The target is the copper chaperone PCu(A)C from Streptomyces bohaiensis, possibly a single domain of the full protein. Its site combines strands rich in methionine and histidine with neighboring loops, and the binder is an antibody Fv.

Target sequence: MTVSDGRVYRPILDDRQMTALFFTVTNEATAGDELIAVDAGEVGETMFSDHVHLSEGSGRMEMIDSITFAPEQTLAMTAFTQNIMVHLKRPLELGEELDFTLVFRQAGEVRASAVVVRHGE

Starting design: VH: EVQLVESGGGLVQPGGSLRLSCAASGFTSIDSMAHWVRQAPGKGLEWVAGIILENGYTYYADSVKGRFTISADTSKNTAYLQMNSLRAEDTAVYYCAREYHFLGIGIIYWGQGTLVTVSS VL: DIQMTQSPSSLSASVGDRVTITCRASQDVYKLLAWYQQKPGKAPKLLISWASTLQSGVPSRFSGSGSGTDFTLTISSLQPEDFATYYCQQVYSYPYTFGQGTKVEIK

Predicted structure:
């Protein structure tokens, strides 16, 4: 399991809001795996979401319990894919590097960092 | 500083057409959603339409589906609302709105509103 | 579509009063609920995101609670500048829908 390219948005108006955390995740194994938790420590609490576009101009945010990875699948997270939401407990500074622990059902704990960026960068 | 400025409102007869524009400054993210929200005189807020700037997906209120089209030109940081087959009940102040979205935060930035009056 | 029903439609209160406004969704919207304040002739202002998270610059006398289908906005001690119309909005599913509004007036 390879995790790279971590980015987290700094909220524009309220640094103690929900924000989005993105990684590029590659399941290098020949079996499926599942991201089941992300530990953000003092930065905040995390959950998973998906943005579902349905036909004929309908859609919703879907709160999901985990992100599933097929064998050898790569997911480069964006706001329009499955991603990680963070309910911030403190402000973030642009360029700050933050450490996260990603918990996979099969691969176990994987440490990764993310850089605080402007929204949409 | 983020600013949203609507334009294109005015008086139009039923069945007519009007195009609203919303120019944004200080707001360059393609991960945002542009919205139009309207308010009839003395009435509450009604969400009208939204567009996801990154992928161009659009969403509409049932009351305007088939008559209104939201679009955006990200190179000009401008959203548009094309309003066709206008009816008297479309009379309202139309707000352009922006959010940094997919997180359920809600609408942070609002324009001043532009009045559309549909009457014979 | 998800219907949002606010209660009451209007209320009269005095400065210093505790004010409670409720919002009910026709189906589960989790915590994806925003509250707005609107004064006459002005655009709405976002007060609360995620049912309970205050926006920057919003006075601490405002609070929000709830999840699922039932939500509450509370003003613990009403101030003169709080006389306005308040709206809830679900931000879970398109079309995003507002409640009909609650007008808070001087008693």
């Amino acid at each position: 399991m390879t995790v790279s390219d971590g980015r987290v948005y700094r909220p524009i108006l309220d640094d103690r809001q929900m924000t989005a955390l993105f990684f590029t995740v590659t399941n290098e194994a020949t079996a499926g795996d599942e991201l089941i938790a992300v530990d953000a420590g003092e930065v905040g609490e995390t959950m998973f979401s998906d943005h579902v576009h349905l036909s004929e101009g309908s859609g919703r945010m879907e709160m999901i319990d985990s992100i599933t990875f097929a064998p050898e699948q790569t997911l480069a997270m964006t706001a329009f894919t499955q991603n990680i939401m963070v309910h911030l407990k403190r402000p973030l500074e642009l360029g700050e590097e933050l450490d996260f622990t990603l918990v996979f059902r099969q691969a176990g704990e994987v440490r990764a960092s993310a850089v605080v960026v402007r929204h949409g960068e | 500083e983020v600013q949203l400025v609507e334009s294109g409102g005015g008086l139009v007869q039923p069945g007519g057409s009007l195009r609203l524009s919303c120019a944004a400054s200080g707001f360059t993210s393609i991960d945002s959603m542009a919205h139009w929200v309207r308010q009839a005189p003395g009435k509450g807020l009604e969400w009208v339409a939204g567009i996801i700037l990154e992928n161009g997906y659009t969403y509409y209120a049932d009351s305007v589906k088939g008559r209104f089209t939201i679009s955006a030109d990200t190179s000009k940081n401008t959203a548009y609302l094309q309003m066709n087959s206008l009816r008297a009940e479309d009379t309202a102040v139309y707000y352009c709105a922006r959010e940094y979205h997919f997180l359920g935060i809600g609408i942070i930035y609002w324009g001043q509103g532009t009045l559309v009056t549909v009457s014979s | 579509d998800i219907q949002m029903t606010q209660s009451p439609s209007s209320l009269s209160a005095s400065v210093g009063d505790r004010v409670t406004i409720t919002c009910r969704a026709s189906q589960d919207v989790y915590k994806l609920l925003a509250w707005y304040q609107q004064k006459p002739g002005k655009a709405p202002k976002l007060l609360i995101s995620w049912a309970s998270t205050l926006q920057s610059g919003v006075p601490s006398r405002f609070s929000g609670s709830g999840s699922g289908t039932d939500f509450t906005l509370t003003i613990s001690s009403l101030q003169p500048e709080d006389f306005a119309t308040y709206y809830c909005q679900q931000v879970y599913s398109y079309p995003y829908t507002f409640g009909q509004g609650t007008k808070v007036e001087i008693k």

Numbering runs sequentially along each chain; residues marked heavy or light belong to the antibody. All structures here are modeled, so every effect on binding is a prediction, not a measurement.

## Variant 1

Problem: Heavy Tyr100 packs against target Ile12 and His119, while light Tyr92 lies against target Arg60 and Met61. How does heavy Tyr100Phe + light Tyr92Arg compare with the start?

Solution: It ranks higher and becomes the current lead. Heavy Phe100 keeps its packing. Light Arg92 retains a backbone hydrogen bond with target Met61 and forms a salt bridge with Glu62, which may outweigh repulsion from Arg60. Neither mutation can be credited separately.

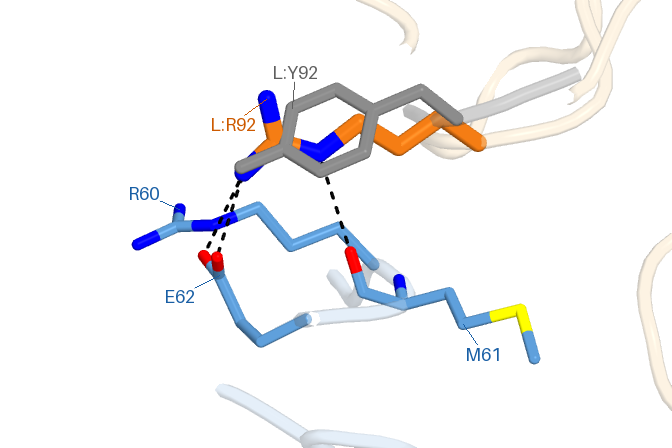
Light Tyr92Arg beside target Arg60, Met61 and Glu62, with the old side chain gray, the new one orange and target residues blue. These views use one predicted model apiece and draw its polar contacts as dashes; some don't hold up in repeat predictions, and the text doesn't count them.

## Variant 2

Problem: Light Ser93 only grazes target Gly59 and Arg60. What does light Ser93Asp do?

Solution: Predicted affinity is about the same, so the lead stays. The aspartate forms a salt bridge with target Arg60, perhaps only repaying the cost of shedding water.

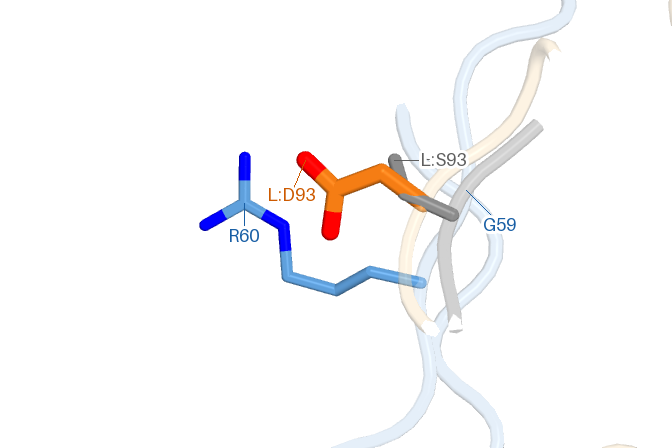
Light Ser93Asp near target Gly59 and Arg60.

## Variant 3

Problem: Heavy Tyr59 hydrogen-bonds to target His53 and packs against it, Gly57 and Ser58; heavy Leu103 touches target Met61 and Met85. What follows from heavy Tyr59Gln + heavy Leu103Val?

Solution: The variant is expected to be a much weaker binder. Heavy Gln59 reaches target Ser58 and the Gly59 backbone but leaves His53, and heavy Val103 trades the methionines for target Thr19. Either loss could be responsible.

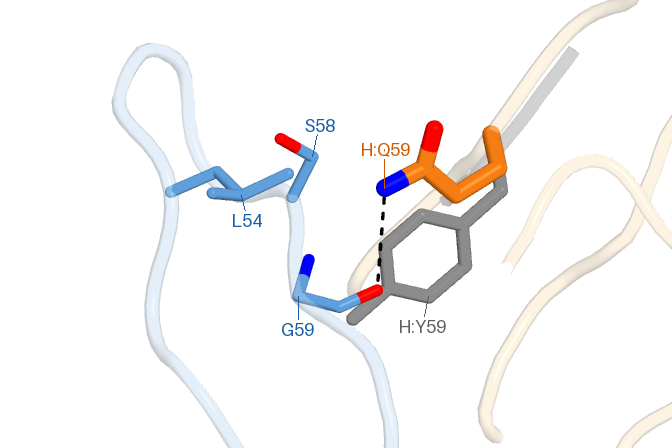
Heavy Tyr59Gln near target Leu54, Ser58 and Gly59, with the old binder overlaid on the new pose.

## Variant 4

Problem: Light Tyr30 hydrogen-bonds to target Glu62 and rests on it and Met63; light Ser93 makes little contact. How does light Tyr30Glu + light Ser93Asp fare?

Solution: It ranks lower. Both new residues scarcely meet the target, and light Arg92 loses its salt bridge. Since light Ser93Asp alone is neutral, the likelier cause is replacing a ring with a negative charge near target Glu62.

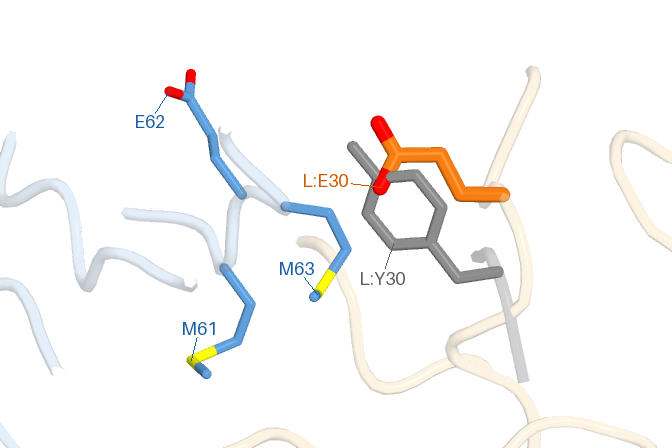
Light Tyr30Glu near target Met61, Glu62 and Met63.

## Variant 5

Problem: Heavy His101 has no lasting contact, whereas heavy Phe102 touches target Thr19, Ala20, Ala79 and His119. What about heavy His101Gln + heavy Phe102Leu?

Solution: The ranking hardly moves, and the lead stands. Heavy Gln101 meets target Tyr9 and His119, while heavy Leu102 shifts to target His51 and Phe80. Gains and losses may cancel.

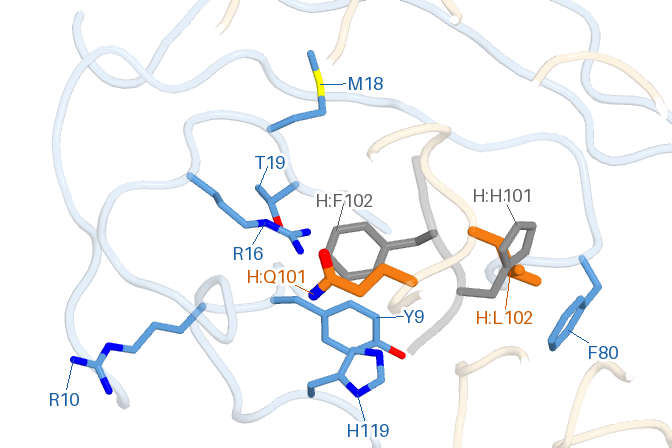
Heavy His101Gln + heavy Phe102Leu among target residues including Tyr9, Phe80 and His119.

## Variant 6

Problem: Heavy Phe100 sits on target Ile12 and His119, and heavy Leu103 on target Met61 and Met85. Where does heavy Phe100Asn + heavy Leu103Phe rank?

Solution: It ranks about level with the lead, which is kept. Heavy Asn100 leaves target Ile12 but gains a backbone hydrogen bond to His119. Heavy Phe103 packs against target His51, Met61 and Phe80, possibly compensating.

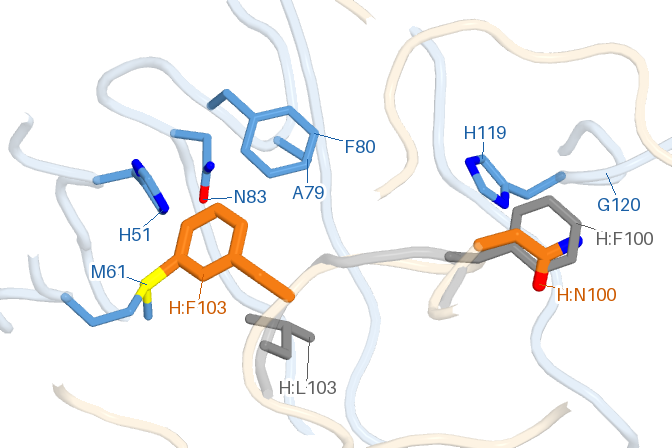
Heavy Phe100Asn + heavy Leu103Phe near target His51, Met61, Phe80 and His119.

## Variant 7

Problem: Light Tyr94 hydrogen-bonds to target His51, packs against it and Gly59, and pairs with the Gly59 backbone. What is the effect of light Tyr94Met?

Solution: The mutation is expected to enhance affinity and joins the lead. Only the backbone pairing survives locally. Elsewhere some hydrogen bonds disappear, but heavy Tyr57 gains target Leu54 and Ser55, and light Trp50 gains target Met61. A flexible side chain may let the antibody settle differently.

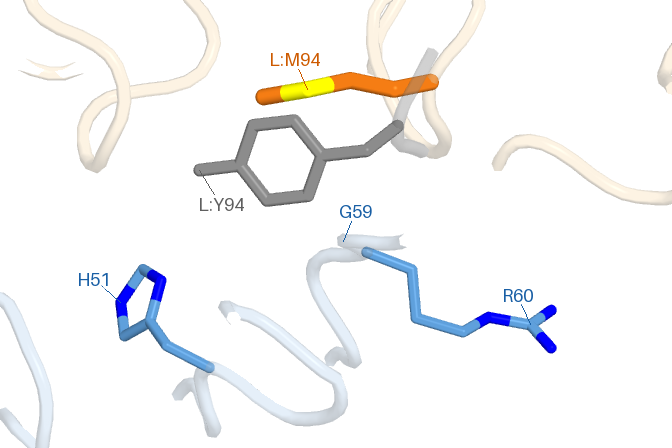
Light Tyr94Met near target His51, Gly59 and Arg60.

## Variant 8

Problem: Heavy Ile108 rests against target Leu13. What happens with heavy Ile108Arg?

Solution: The change is predicted to destabilize the complex. Arginine still touches target Leu13, but a charged group probably suits this nonpolar neighbor less well. Heavy Tyr57 also loses its recently gained packing.

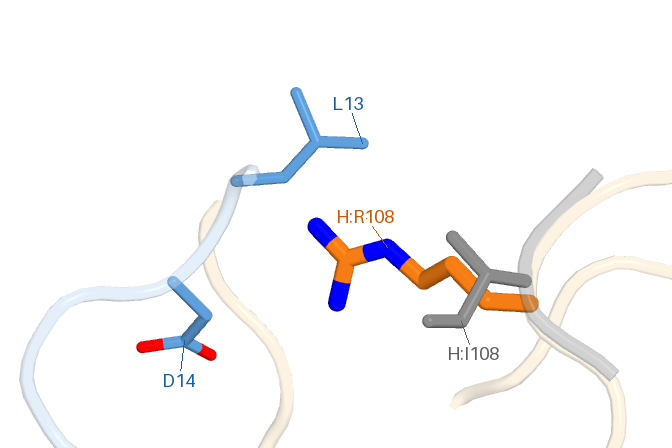
Heavy Ile108Arg beside target Leu13 and Asp14.

## Variant 9

Problem: Heavy Leu103 now contacts target Thr19, Ala20 and Met85. How does heavy Leu103Phe do alone?

Solution: It ranks far lower. The ring lies against target Ser49, Met61 and Met85, and the packing gained in variant 7 disappears. Given the neutral variant 6, room for this ring seems to depend on the surrounding residues.

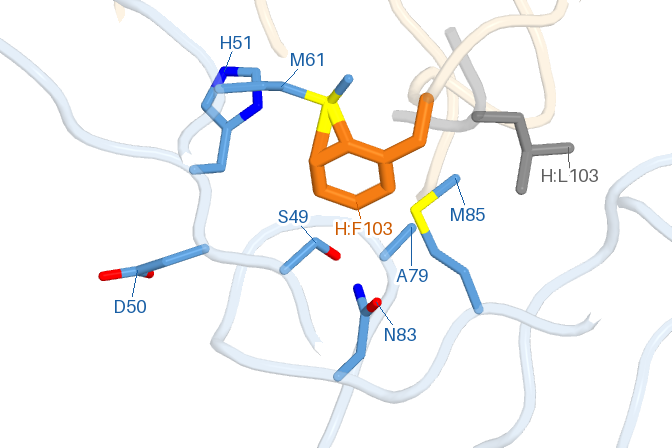
Heavy Leu103Phe among target residues including Ser49, Met61 and Met85.

## Variant 10

Problem: Heavy Glu54 packs against target Phe80. What does heavy Glu54Thr change?

Solution: Expected affinity is essentially unchanged, and the lead remains. Threonine touches the same ring, suggesting that the contact needs no charge.

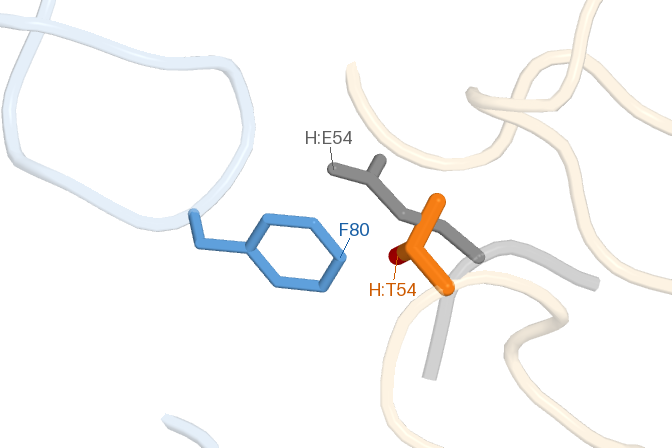
Heavy Glu54Thr beside target Phe80.

## Variant 11

Problem: Heavy Asn55 also touches target Phe80. How does heavy Asn55Asp compare?

Solution: It is expected to reduce affinity sharply. Aspartate barely reaches the ring, and heavy Tyr57 loses target Leu54 and Ser55. A carboxylate is probably a poor partner for the electron-rich aromatic face.

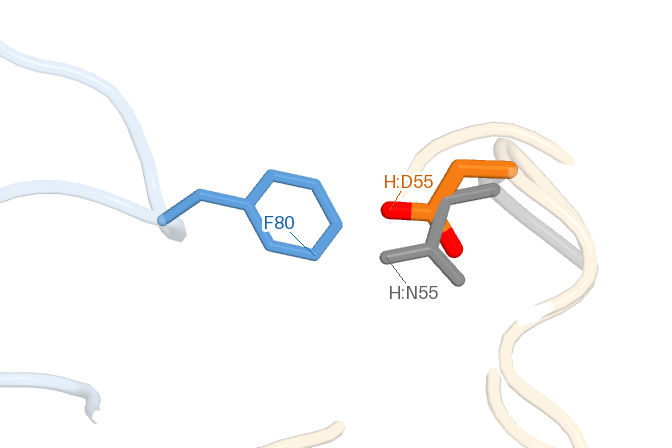
Heavy Asn55Asp near target Phe80.

## Variant 12

Problem: With heavy Asn55 still against target Phe80, what does heavy Asn55His do?

Solution: This mutation is predicted to stabilize the complex and enters the lead. Histidine keeps the contact, plausibly with better ring-to-ring packing. Farther away, heavy Thr28 and Ile30 engage target His119, and the latter also Gly120, which may contribute.

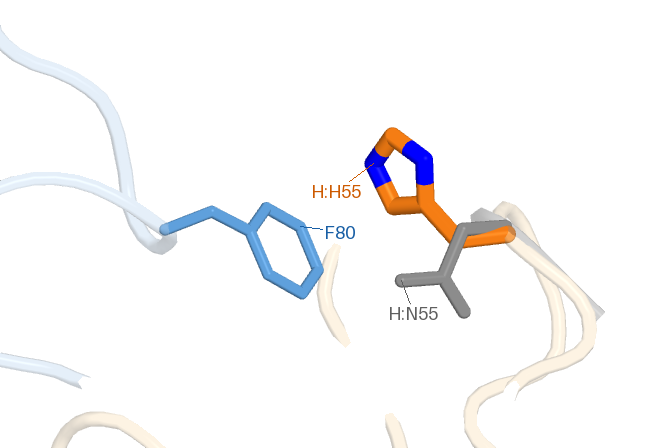
Heavy Asn55His beside target Phe80.

## Variant 13

Problem: Heavy Phe102 touches target Tyr9, Ala20, Ala79 and His119; heavy Gly104 just brushes target Met61. What comes of heavy Phe102Leu + heavy Gly104Glu?

Solution: The pair ranks far lower. Heavy Leu102 gives up target Tyr9 and His119 while gaining Met85, and heavy Glu104 merely grazes target Gln17. The first heavy loop also loses bonds to target His119. Because leucine is tolerated in variant 5, glutamate is suspect, though the backgrounds differ.

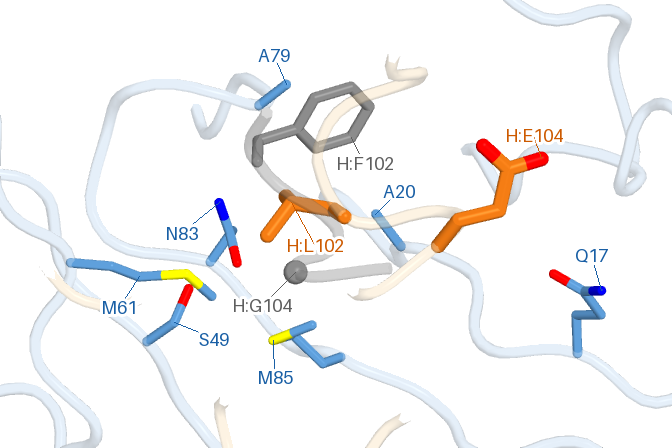
Heavy Phe102Leu + heavy Gly104Glu near target Gln17, Ala20, Ala79 and Met85.

## Variant 14

Problem: Heavy Phe102 has those same contacts, and light Tyr30 hydrogen-bonds to target Glu62. How does heavy Phe102His + light Tyr30Phe perform?

Solution: It is expected to be a weaker binder. Heavy His102 loses target Ala20 and His119. Light Phe30 still packs on target Glu62 and Met63 but lacks the bonding hydroxyl. Either change could explain the drop.

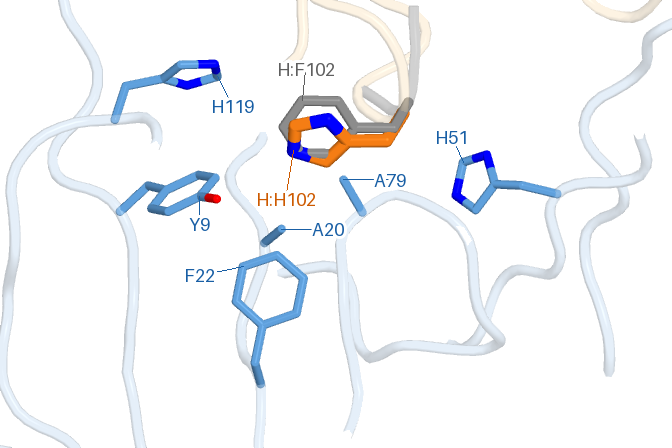
Heavy Phe102His among target residues including Tyr9, Ala20, Ala79 and His119.

## Variant 15

Problem: Heavy Tyr57 lies on target His53, and heavy Gly104 skims target Met61. What results from heavy Tyr57Arg + heavy Gly104Pro?

Solution: The pair is predicted to destabilize the complex greatly. Heavy Arg57 still touches target His53 and heavy Pro104 packs on target Met61, so local contacts explain little. Proline may distort the backbone, and heavy Thr28 and Ile30 lose their hold on the target.

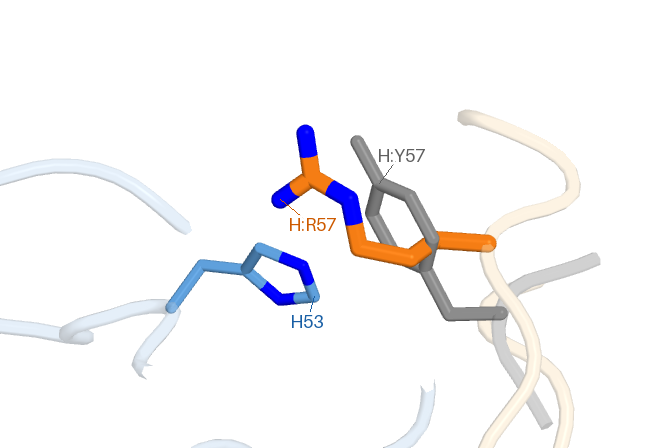
Heavy Tyr57Arg beside target His53.

## What the target favors

The best design is variant 12, carrying heavy Asn55His + heavy Tyr100Phe + light Tyr92Arg + light Tyr94Met. It ranks far higher than the start, with a confidently modeled interface.

Final design: VH: EVQLVESGGGLVQPGGSLRLSCAASGFTSIDSMAHWVRQAPGKGLEWVAGIILEHGYTYYADSVKGRFTISADTSKNTAYLQMNSLRAEDTAVYYCAREFHFLGIGIIYWGQGTLVTVSS VL: DIQMTQSPSSLSASVGDRVTITCRASQDVYKLLAWYQQKPGKAPKLLISWASTLQSGVPSRFSGSGSGTDFTLTISSLQPEDFATYYCQQVRSMPYTFGQGTKVEIK

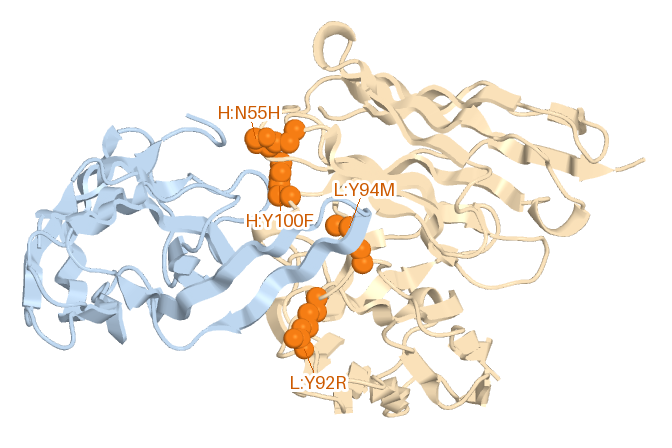
The final complex, with the target pale blue, the binder pale orange and mutated side chains as orange spheres.

The predictions favor aromatic and nonpolar packing across the site. Heavy Phe100 and Phe102 meet target His119 and its neighbors, heavy Tyr57 and Tyr59 engage target His53, and light Trp50 lies among the methionines. They favor histidine at heavy 55 against target Phe80, leucine at heavy 103 and isoleucine at heavy 108.

Near target Glu62, the preferred combination is a hydrogen-bonding tyrosine at light 30 and a positive charge at light 92. Light 92 and 94 pair with the target backbone, with methionine preferred over tyrosine at 94. Heavy 54 and light 93 tolerate the changes tried.

The predictions argue against acids at heavy 55 or light 30, arginine at heavy 108 and, less certainly, resizing heavy Leu103 or replacing heavy Gly104.